Refining a minibinder against a TetR family regulator

A lone tyrosine, able to offer both a flat ring for packing and a hydroxyl for hydrogen bonding, sits among the mostly charged and polar residues of this binding site. The target is a TetR family transcriptional regulator from Pseudomonadota.

Target sequence: MTTKPYHHGELRPALVNAANAIIRESGIEGLSMRRLADQVGVSRTAPYHHFKDKNALLCAIAEMGFKEQNSMTREILDDPENGNSQAVFNRWVRAYIRFAHENPETYDLMYGREIWKGGTPTPSLQQISKASFRLWVELVAKMQAHGVLPDRHSALRTGQASWAALHGMARLLIDGIYIEREDLEEIAETVVDLLTRAPAD

Starting minibinder, 75 residues: MRGVSRARAQRLFEEYLSEKPPDPDSDVTEEELEALDRDEEFEALLGRAAEEQERAGDDVSFLEAFLRAYDEARR

Backbone model:
Amino acid sequence: MTTKPYHHGELRPALVNAANAIIRESGIEGLSMRRLADQVGVSRTAPYHHFKDKNALLCAIAEMGFKEQNSMTREILDDPENGNSQAVFNRWVRAYIRFAHENPETYDLMYGREIWKGGTPTPSLQQISKASFRLWVELVAKMQAHGVLPDRHSALRTGQASWAALHGMARLLIDGIYIEREDLEEIAETVVDLLTRAPAD
Amino acid sequence: MRGVSRARAQRLFEEYLSEKPPDPDSDVTEEELEALDRDEEFEALLGRAAEEQERAGDDVSFLEAFLRAYDEARR
Repeated sequence: MTTKPYHHGELRPALVNAANAIIRESGIEGLSMRRLADQVGVSRTAPYHHFKDKNALLCAIAEMGFKEQNSMTREILDDPENGNSQAVFNRWVRAYIRFAHENPETYDLMYGREIWKGGTPTPSLQQISKASFRLWVELVAKMQAHGVLPDRHSALRTGQASWAALHGMARLLIDGIYIEREDLEEIAETVVDLLTRAPAD
Repeated sequence: MRGVSRARAQRLFEEYLSEKPPDPDSDVTEEELEALDRDEEFEALLGRAAEEQERAGDDVSFLEAFLRAYDEARR
């Protein structure tokens, strides 16, 4: 009996999506290239033509997360009608925190130690993660130019500090520390209020 | 994979990629296959083998490419 390889031309995305599902259900320890192939219904050799090892696969999952975040940011940057209002910024912040809440395993791969300390980030992951931060700083600069974010510091420093706040809240939400799932919308509003508040002086 | 003979490496390759039901008399246990799931060197050999096979087309089997990668890694 011969197992046909997945031949519909989109095997790579199917492998990434299945790997993400396996990690969500069973954690990283439950992911193997054999299990991945069986889950997708392809030959056990097929994944190795897309990912040389598990590290490359984990990096691809993290890339998917950055692509989603970049798409969200670019949608705002490229929309001439939305401009850069507090409502638009609030929508972006809520989407960021919701992404982290709904995809904690992907979020952990994007910003965690499995890849960045224990593994070897692929060149494509390094490129897209740097691009993601540059897009974030570009969004911050537009928000400063329109008076949504304070402009007394550079877009770079404001972006670093603002991202630290967002990342910290996302991490606390994922870890279930002081933050309940039901509080997500109120937390996002509070973070936006703190980030957009002008200094008293 | 250090200390694994070439003949044993071939056997592990064949059992790891086999889609047939496990043979209880096999000299490769399910525990060994599960350990290979986490073996970074073994996975790297498979990845290198797949890259070579793509370059060589039908001239090189996946097993042959794997054994070439195994031989190279032992040097």

All structures and binding outcomes here are computed, not measured.

At the start, the binder's first two helices and the loop between them meet target Arg34 and Arg44, while its third and fourth helices lie against target Tyr48. Residues not marked as the target's belong to the binder. Each round makes replacements in the baseline, the best design so far.

Round 1. Should we expect Glu19 to Ser, Ala50 to Val and Glu51 to Lys to boost binding?

Prediction: No, expect a decline. Glu19 rests on target Arg44 and hydrogen-bonds to its backbone, whereas the shorter serine hardly reaches it. Positions 50 and 51 keep similar contacts, and Tyr16 gains a backbone hydrogen bond to target Arg44. No single replacement can be blamed.

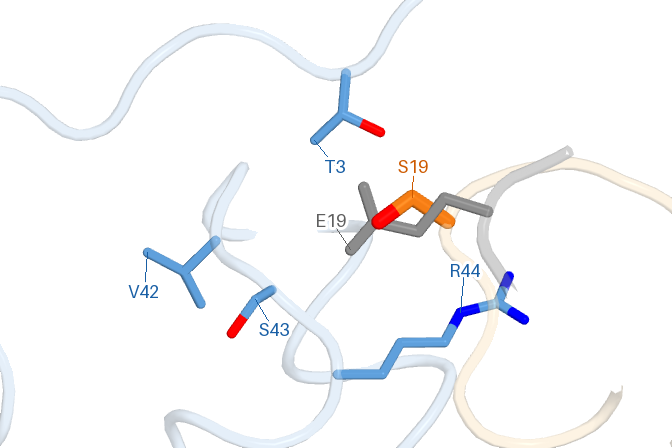
Glu19 to Ser near target Val42, Ser43 and Arg44, with the old side chain gray, the new one orange and target residues blue. In every panel, a dashed line is a polar contact in that particular model; only those that persist from model to model count as bonds in the text.

Round 2. What is the expected effect of Glu19 to Arg on binding?

Prediction: Essentially none, so the baseline stays. Arginine trades the hydrogen bond to target Arg44 for one to the backbone of target Val42 and a salt bridge with target Asp38. Repulsion from nearby target Arg44 may cancel the gain.

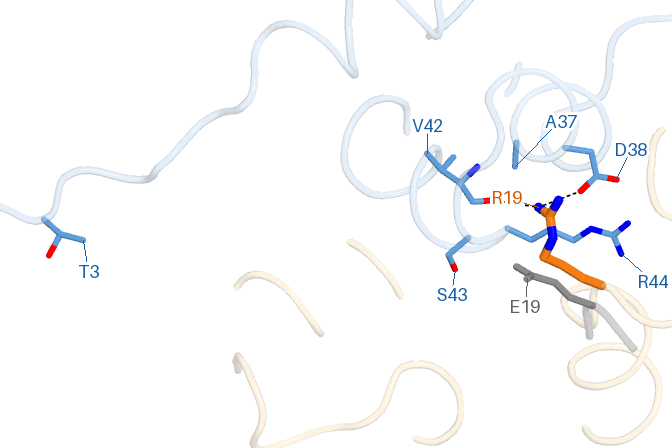
Glu19 to Arg with target Asp38, Val42 and Arg44.

Round 3. Is binding preserved, improved or reduced following Glu34 to Tyr and Asp37 to Leu?

Prediction: Greatly reduced, and the binder cannot be placed reliably. In the baseline's second helix, Asp37 lies against target Ser32 and forms a salt bridge with target Arg34, which Glu34 only grazes. Losing that charge pair is a plausible cause.

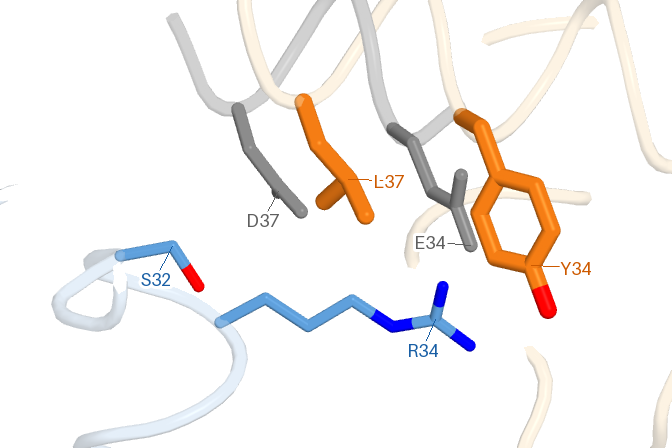
Asp37 to Leu and Glu34 to Tyr with target Ser32 and Arg34.

Round 4. Judge the Glu43 to Asp variant: does binding drop?

Prediction: No, it climbs, and this becomes the baseline. Aspartate, in the third helix, retains glutamate's contact with target Asp53 and its hydrogen bond to the backbone of target Lys54. It adds packing and a hydrogen bond with target Tyr48, suggesting that the shorter side chain positions the same charge better.

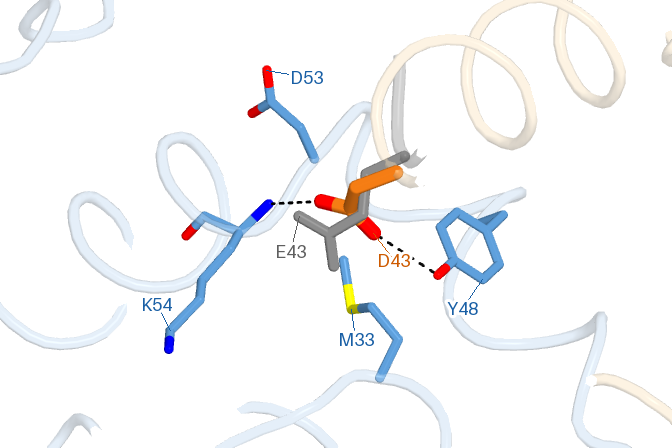
Glu43 to Asp among target Tyr48, Asp53 and Lys54.

Round 5. Do Glu15 to Asn, Glu34 to Arg and Asp37 to Pro improve affinity?

Prediction: No, affinity drops sharply, with no dependable bound arrangement. Glu15 and Glu34 make only marginal contact in the baseline, but Asp37 bonds with target Ser32 and Arg34. Proline removes that carboxylate and may distort the helix, while the new arginine may repel target Arg34.

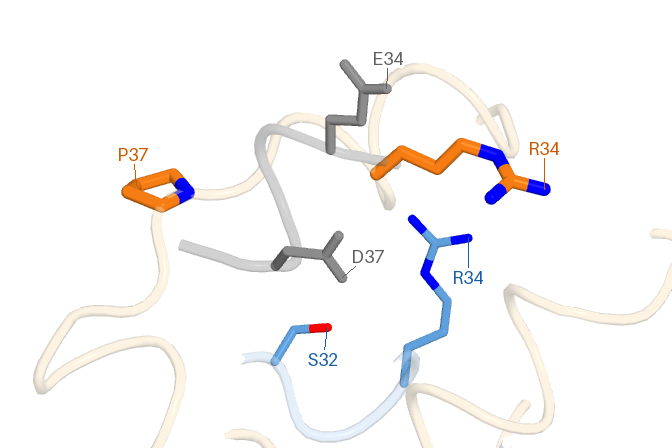
Asp37 to Pro and Glu34 to Arg, laid onto the earlier design's pose beside target Ser32 and Arg34.

Round 6. Should we expect stronger binding from Tyr16 to Phe, Glu19 to His and Phe62 to Leu?

Prediction: No, expect a steep decline. In the baseline, these positions meet target Arg34, Arg44 and Thr45, respectively. The variant's placement is too uncertain to show whether the lost hydroxyl, charge or ring matters most.

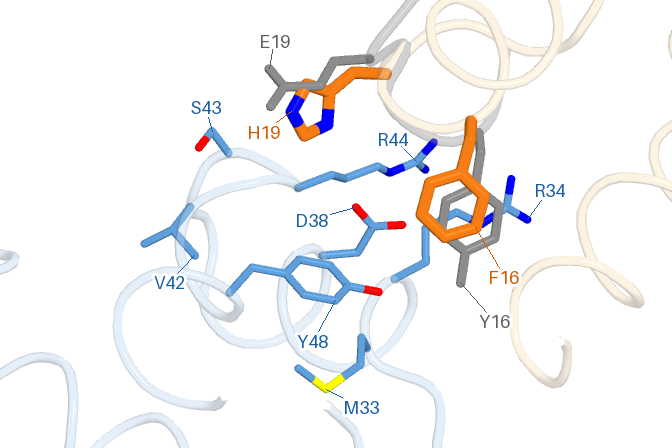
Glu19 to His and Tyr16 to Phe with target Arg34, Arg44 and Tyr48.

Round 7. In brief, what should Phe13 to Tyr and Leu46 to Met do to binding?

Prediction: They are expected to enhance it, and both enter the baseline. Tyr13 brushes target Thr45, where phenylalanine has no lasting contact. Met46 lies on target Tyr48 as leucine does, and its flexible chain may fit the ring better, though neither replacement is tested alone. Glu19 loses its hydrogen bond to target Arg44.

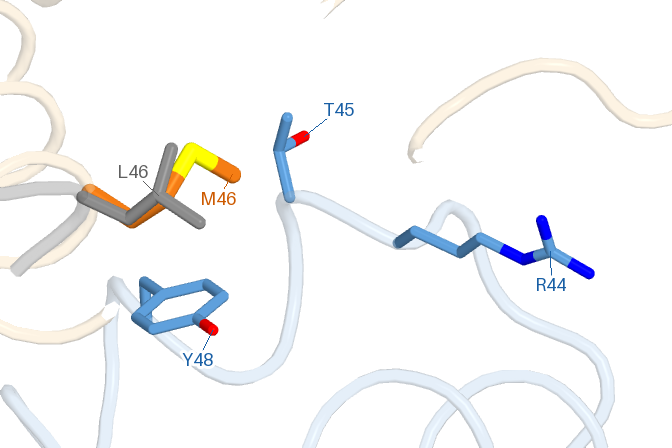
Leu46 to Met with target Arg44, Thr45 and Tyr48.

Round 8. Does Glu40 to Pro leave binding preserved, improved or reduced?

Prediction: Preserved, and the baseline is unchanged. Neither side chain, early in the third helix, keeps contact with the target, which probably explains the tolerance.

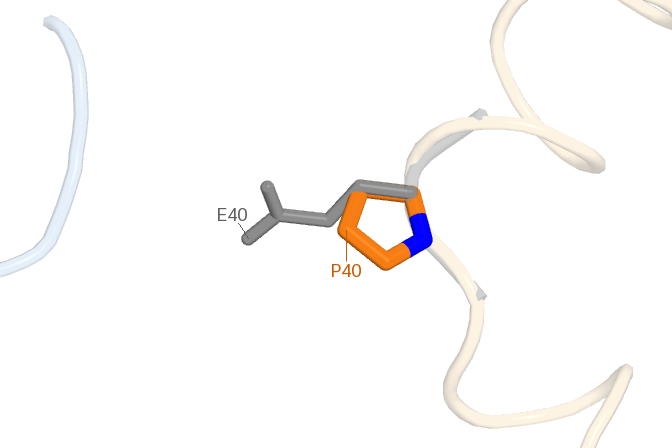
Glu40 to Pro, with no target residue close enough to draw.

Round 9. Judge the variant with Lys20 to Gly, Arg68 to Asp and Arg74 to Gln: does binding drop?

Prediction: No, it holds steady. Loop position 20 and the two fourth-helix positions have no persistent target contact before or after. None of the replacements is kept.

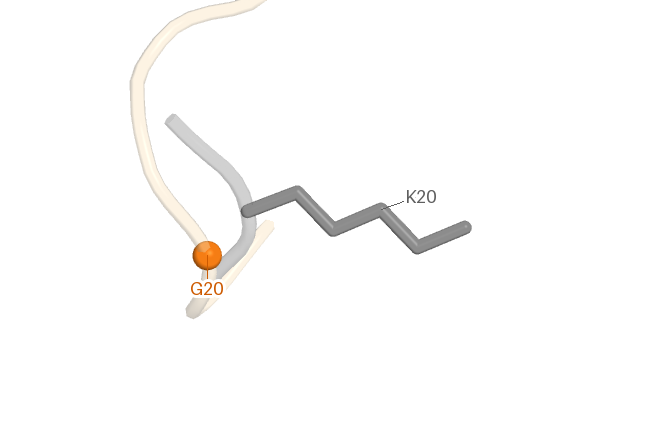
Lys20 to Gly, with no target residue in drawing range.

Round 10. Does affinity improve with Glu19 to Leu, Asp37 to Ala and Met46 to Gln?

Prediction: No, it falls a long way. Ala37 touches target Arg34 but cannot form the salt bridge, and Leu17 loses its packing against target Arg44 and Thr45. Position 19 stays peripheral, while Gln46 adds a hydrogen bond to target Tyr48. The missing Asp37 is again a suspect.

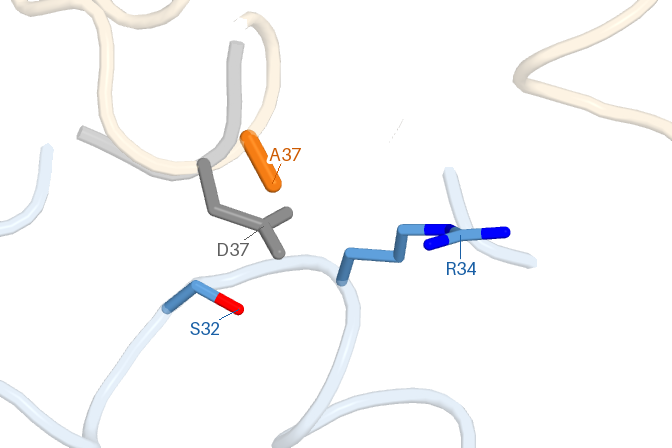
Asp37 to Ala with target Ser32 and Arg34.

Round 11. Is a boost in binding likely from Tyr16 to Glu, Leu17 to Gln and Gly47 to Trp?

Prediction: No, expect a large decline. Unlike glycine, tryptophan spreads across target Met33, Tyr48 and Phe51 through Lys54, but Asp43 loses its hold on target Asp53 and Lys54, perhaps through crowding. Glu16 takes over from Glu30 in pairing with target Arg34, and Gln17 only skims the surface that leucine covers.

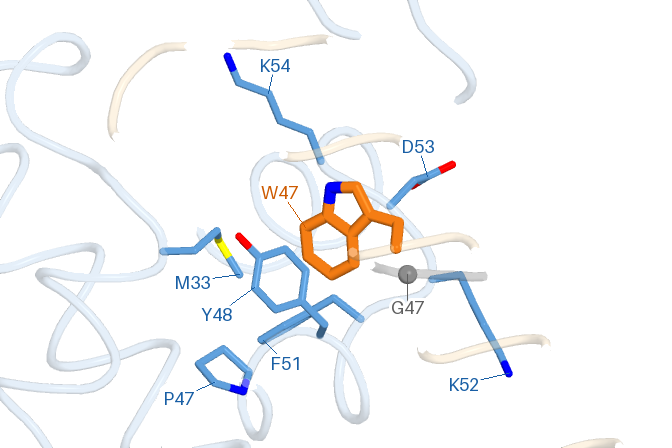
Gly47 to Trp with target Met33, Tyr48 and Phe51 through Lys54.

Round 12. What effect on binding is expected from Lys20 to Gly and Arg68 to Asp?

Prediction: Little or none, and the baseline stands. With Arg74 retained this time, both positions still lack any settled contact with the target.

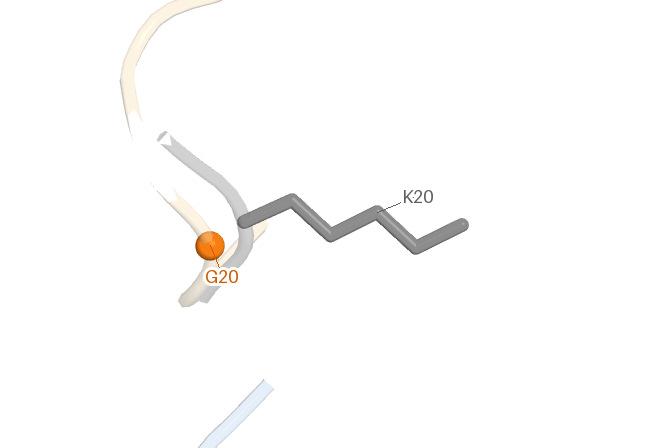
Lys20 to Gly, too far from the target for any of its residues to appear.

Round 13. Is binding preserved, improved or reduced following Tyr16 to Glu alone?

Prediction: Reduced. Glutamate, in the first helix, keeps the packing against target Arg34 and the backbone hydrogen bond to target Arg44. It gains a salt bridge with target Arg34 as Glu30 loses its own, so the binder seems to give up an aromatic side chain merely to relocate a charge pair.

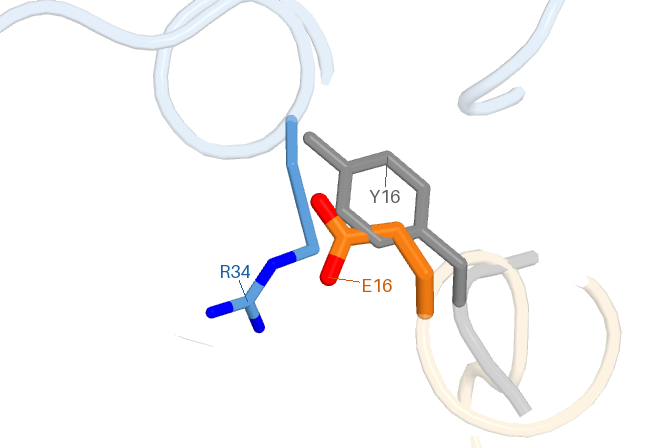
Tyr16 to Glu beside target Arg34.

Round 14. Consider Tyr16 to Gly with Gln53 to Ser: does binding drop?

Prediction: Yes, it drops. Glycine keeps the backbone hydrogen bond but has no side chain to lay against target Arg34, and serine loses glutamine's hydrogen bond to target His49. Leu17 also lets go of target Thr45, and Ser18 loses its bond to target Arg44. Either replacement could be responsible.

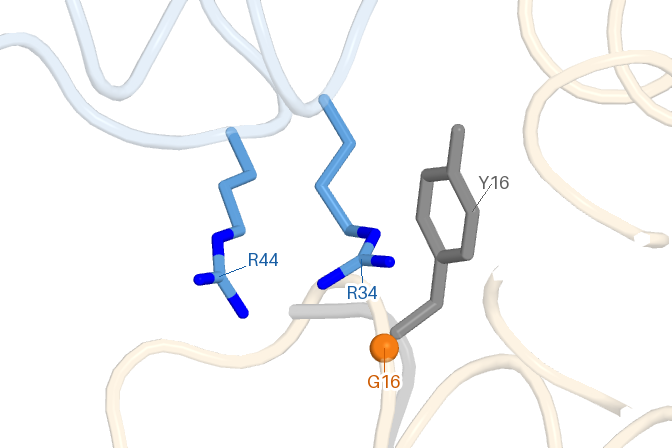
Tyr16 to Gly with target Arg34 and Arg44.

Round 15. Does Met46 to Tyr improve affinity for the target?

Prediction: No, affinity drops steeply. Both side chains lie against target Tyr48. Elsewhere, Glu19 regains its hydrogen bond to target Arg44 and Glu30 loses its salt bridge with target Arg34. These contacts do not explain so large a fall, though a rigid ring may fit poorly here.

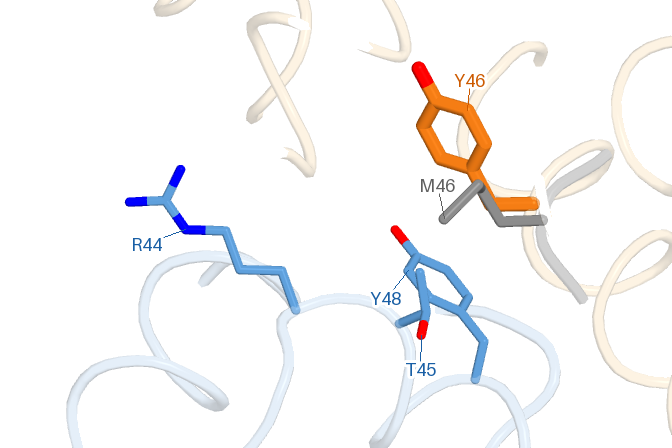
Met46 to Tyr with target Arg44, Thr45 and Tyr48.

Round 16. Should we expect Leu17 to Val, Glu30 to Lys and Glu40 to Pro to boost binding?

Prediction: Yes, a boost is likely, and all three are kept. The smaller valine only grazes target Arg44 and Thr45, Lys30 gives up the salt bridge with target Arg34, and position 40 stays off the interface. Tyr16, however, gains hydrogen bonds to target Tyr48 and the backbone of target Arg34. It may be settling into a better position, but no single replacement can take the credit.

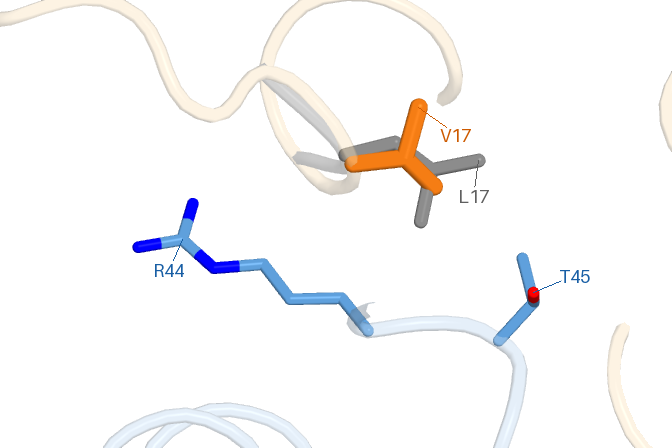
Leu17 to Val with target Arg44 and Thr45.

This last variant is the best overall, with a confidently modelled interface and far better predicted binding than the start. It carries Phe13 to Tyr, Leu17 to Val, Glu30 to Lys, Glu40 to Pro, Glu43 to Asp and Leu46 to Met.

Final sequence: MRGVSRARAQRLYEEYVSEKPPDPDSDVTKEELEALDRDPEFDALMGRAAEEQERAGDDVSFLEAFLRAYDEARR

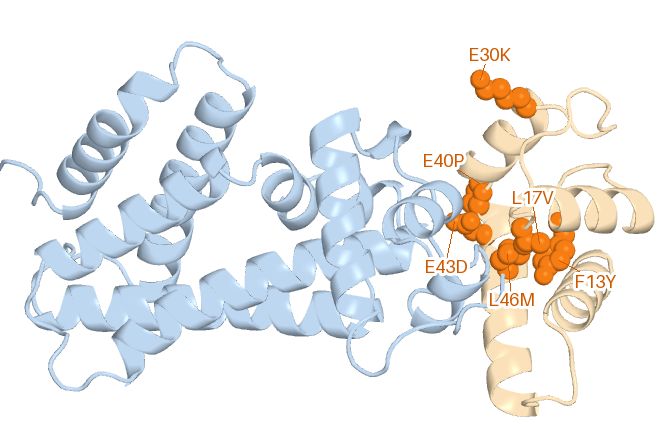
The final complex, with the target pale blue, the binder pale orange and side chains that differ from the start as orange spheres.

The predictions favor a binder that surrounds target Tyr48 with well-fitted side chains: a short acid at 43, which also reaches the backbone of target Lys54, a flexible hydrophobic residue at 46, and tyrosine at 16, which also lies against target Arg34. They favor keeping Asp37 paired with that arginine, since every variant lacking it fares far worse, although each includes other replacements. Completing the modelled interface, the backbones of Tyr16 and Ser18 bond to target Arg44, small Ala50 meets target Tyr48 and His49, polar Gln53 and Glu54 bond to target His49, and Phe62 covers target Thr45.

The predictions argue against glutamate at 16 and tyrosine at 46 and, less directly, against glycine at 16 and great bulk at 47. They tolerate the replacements tried at 20, 40, 68 and 74, and they give no reason to assume that an added contact helps when it displaces an existing one.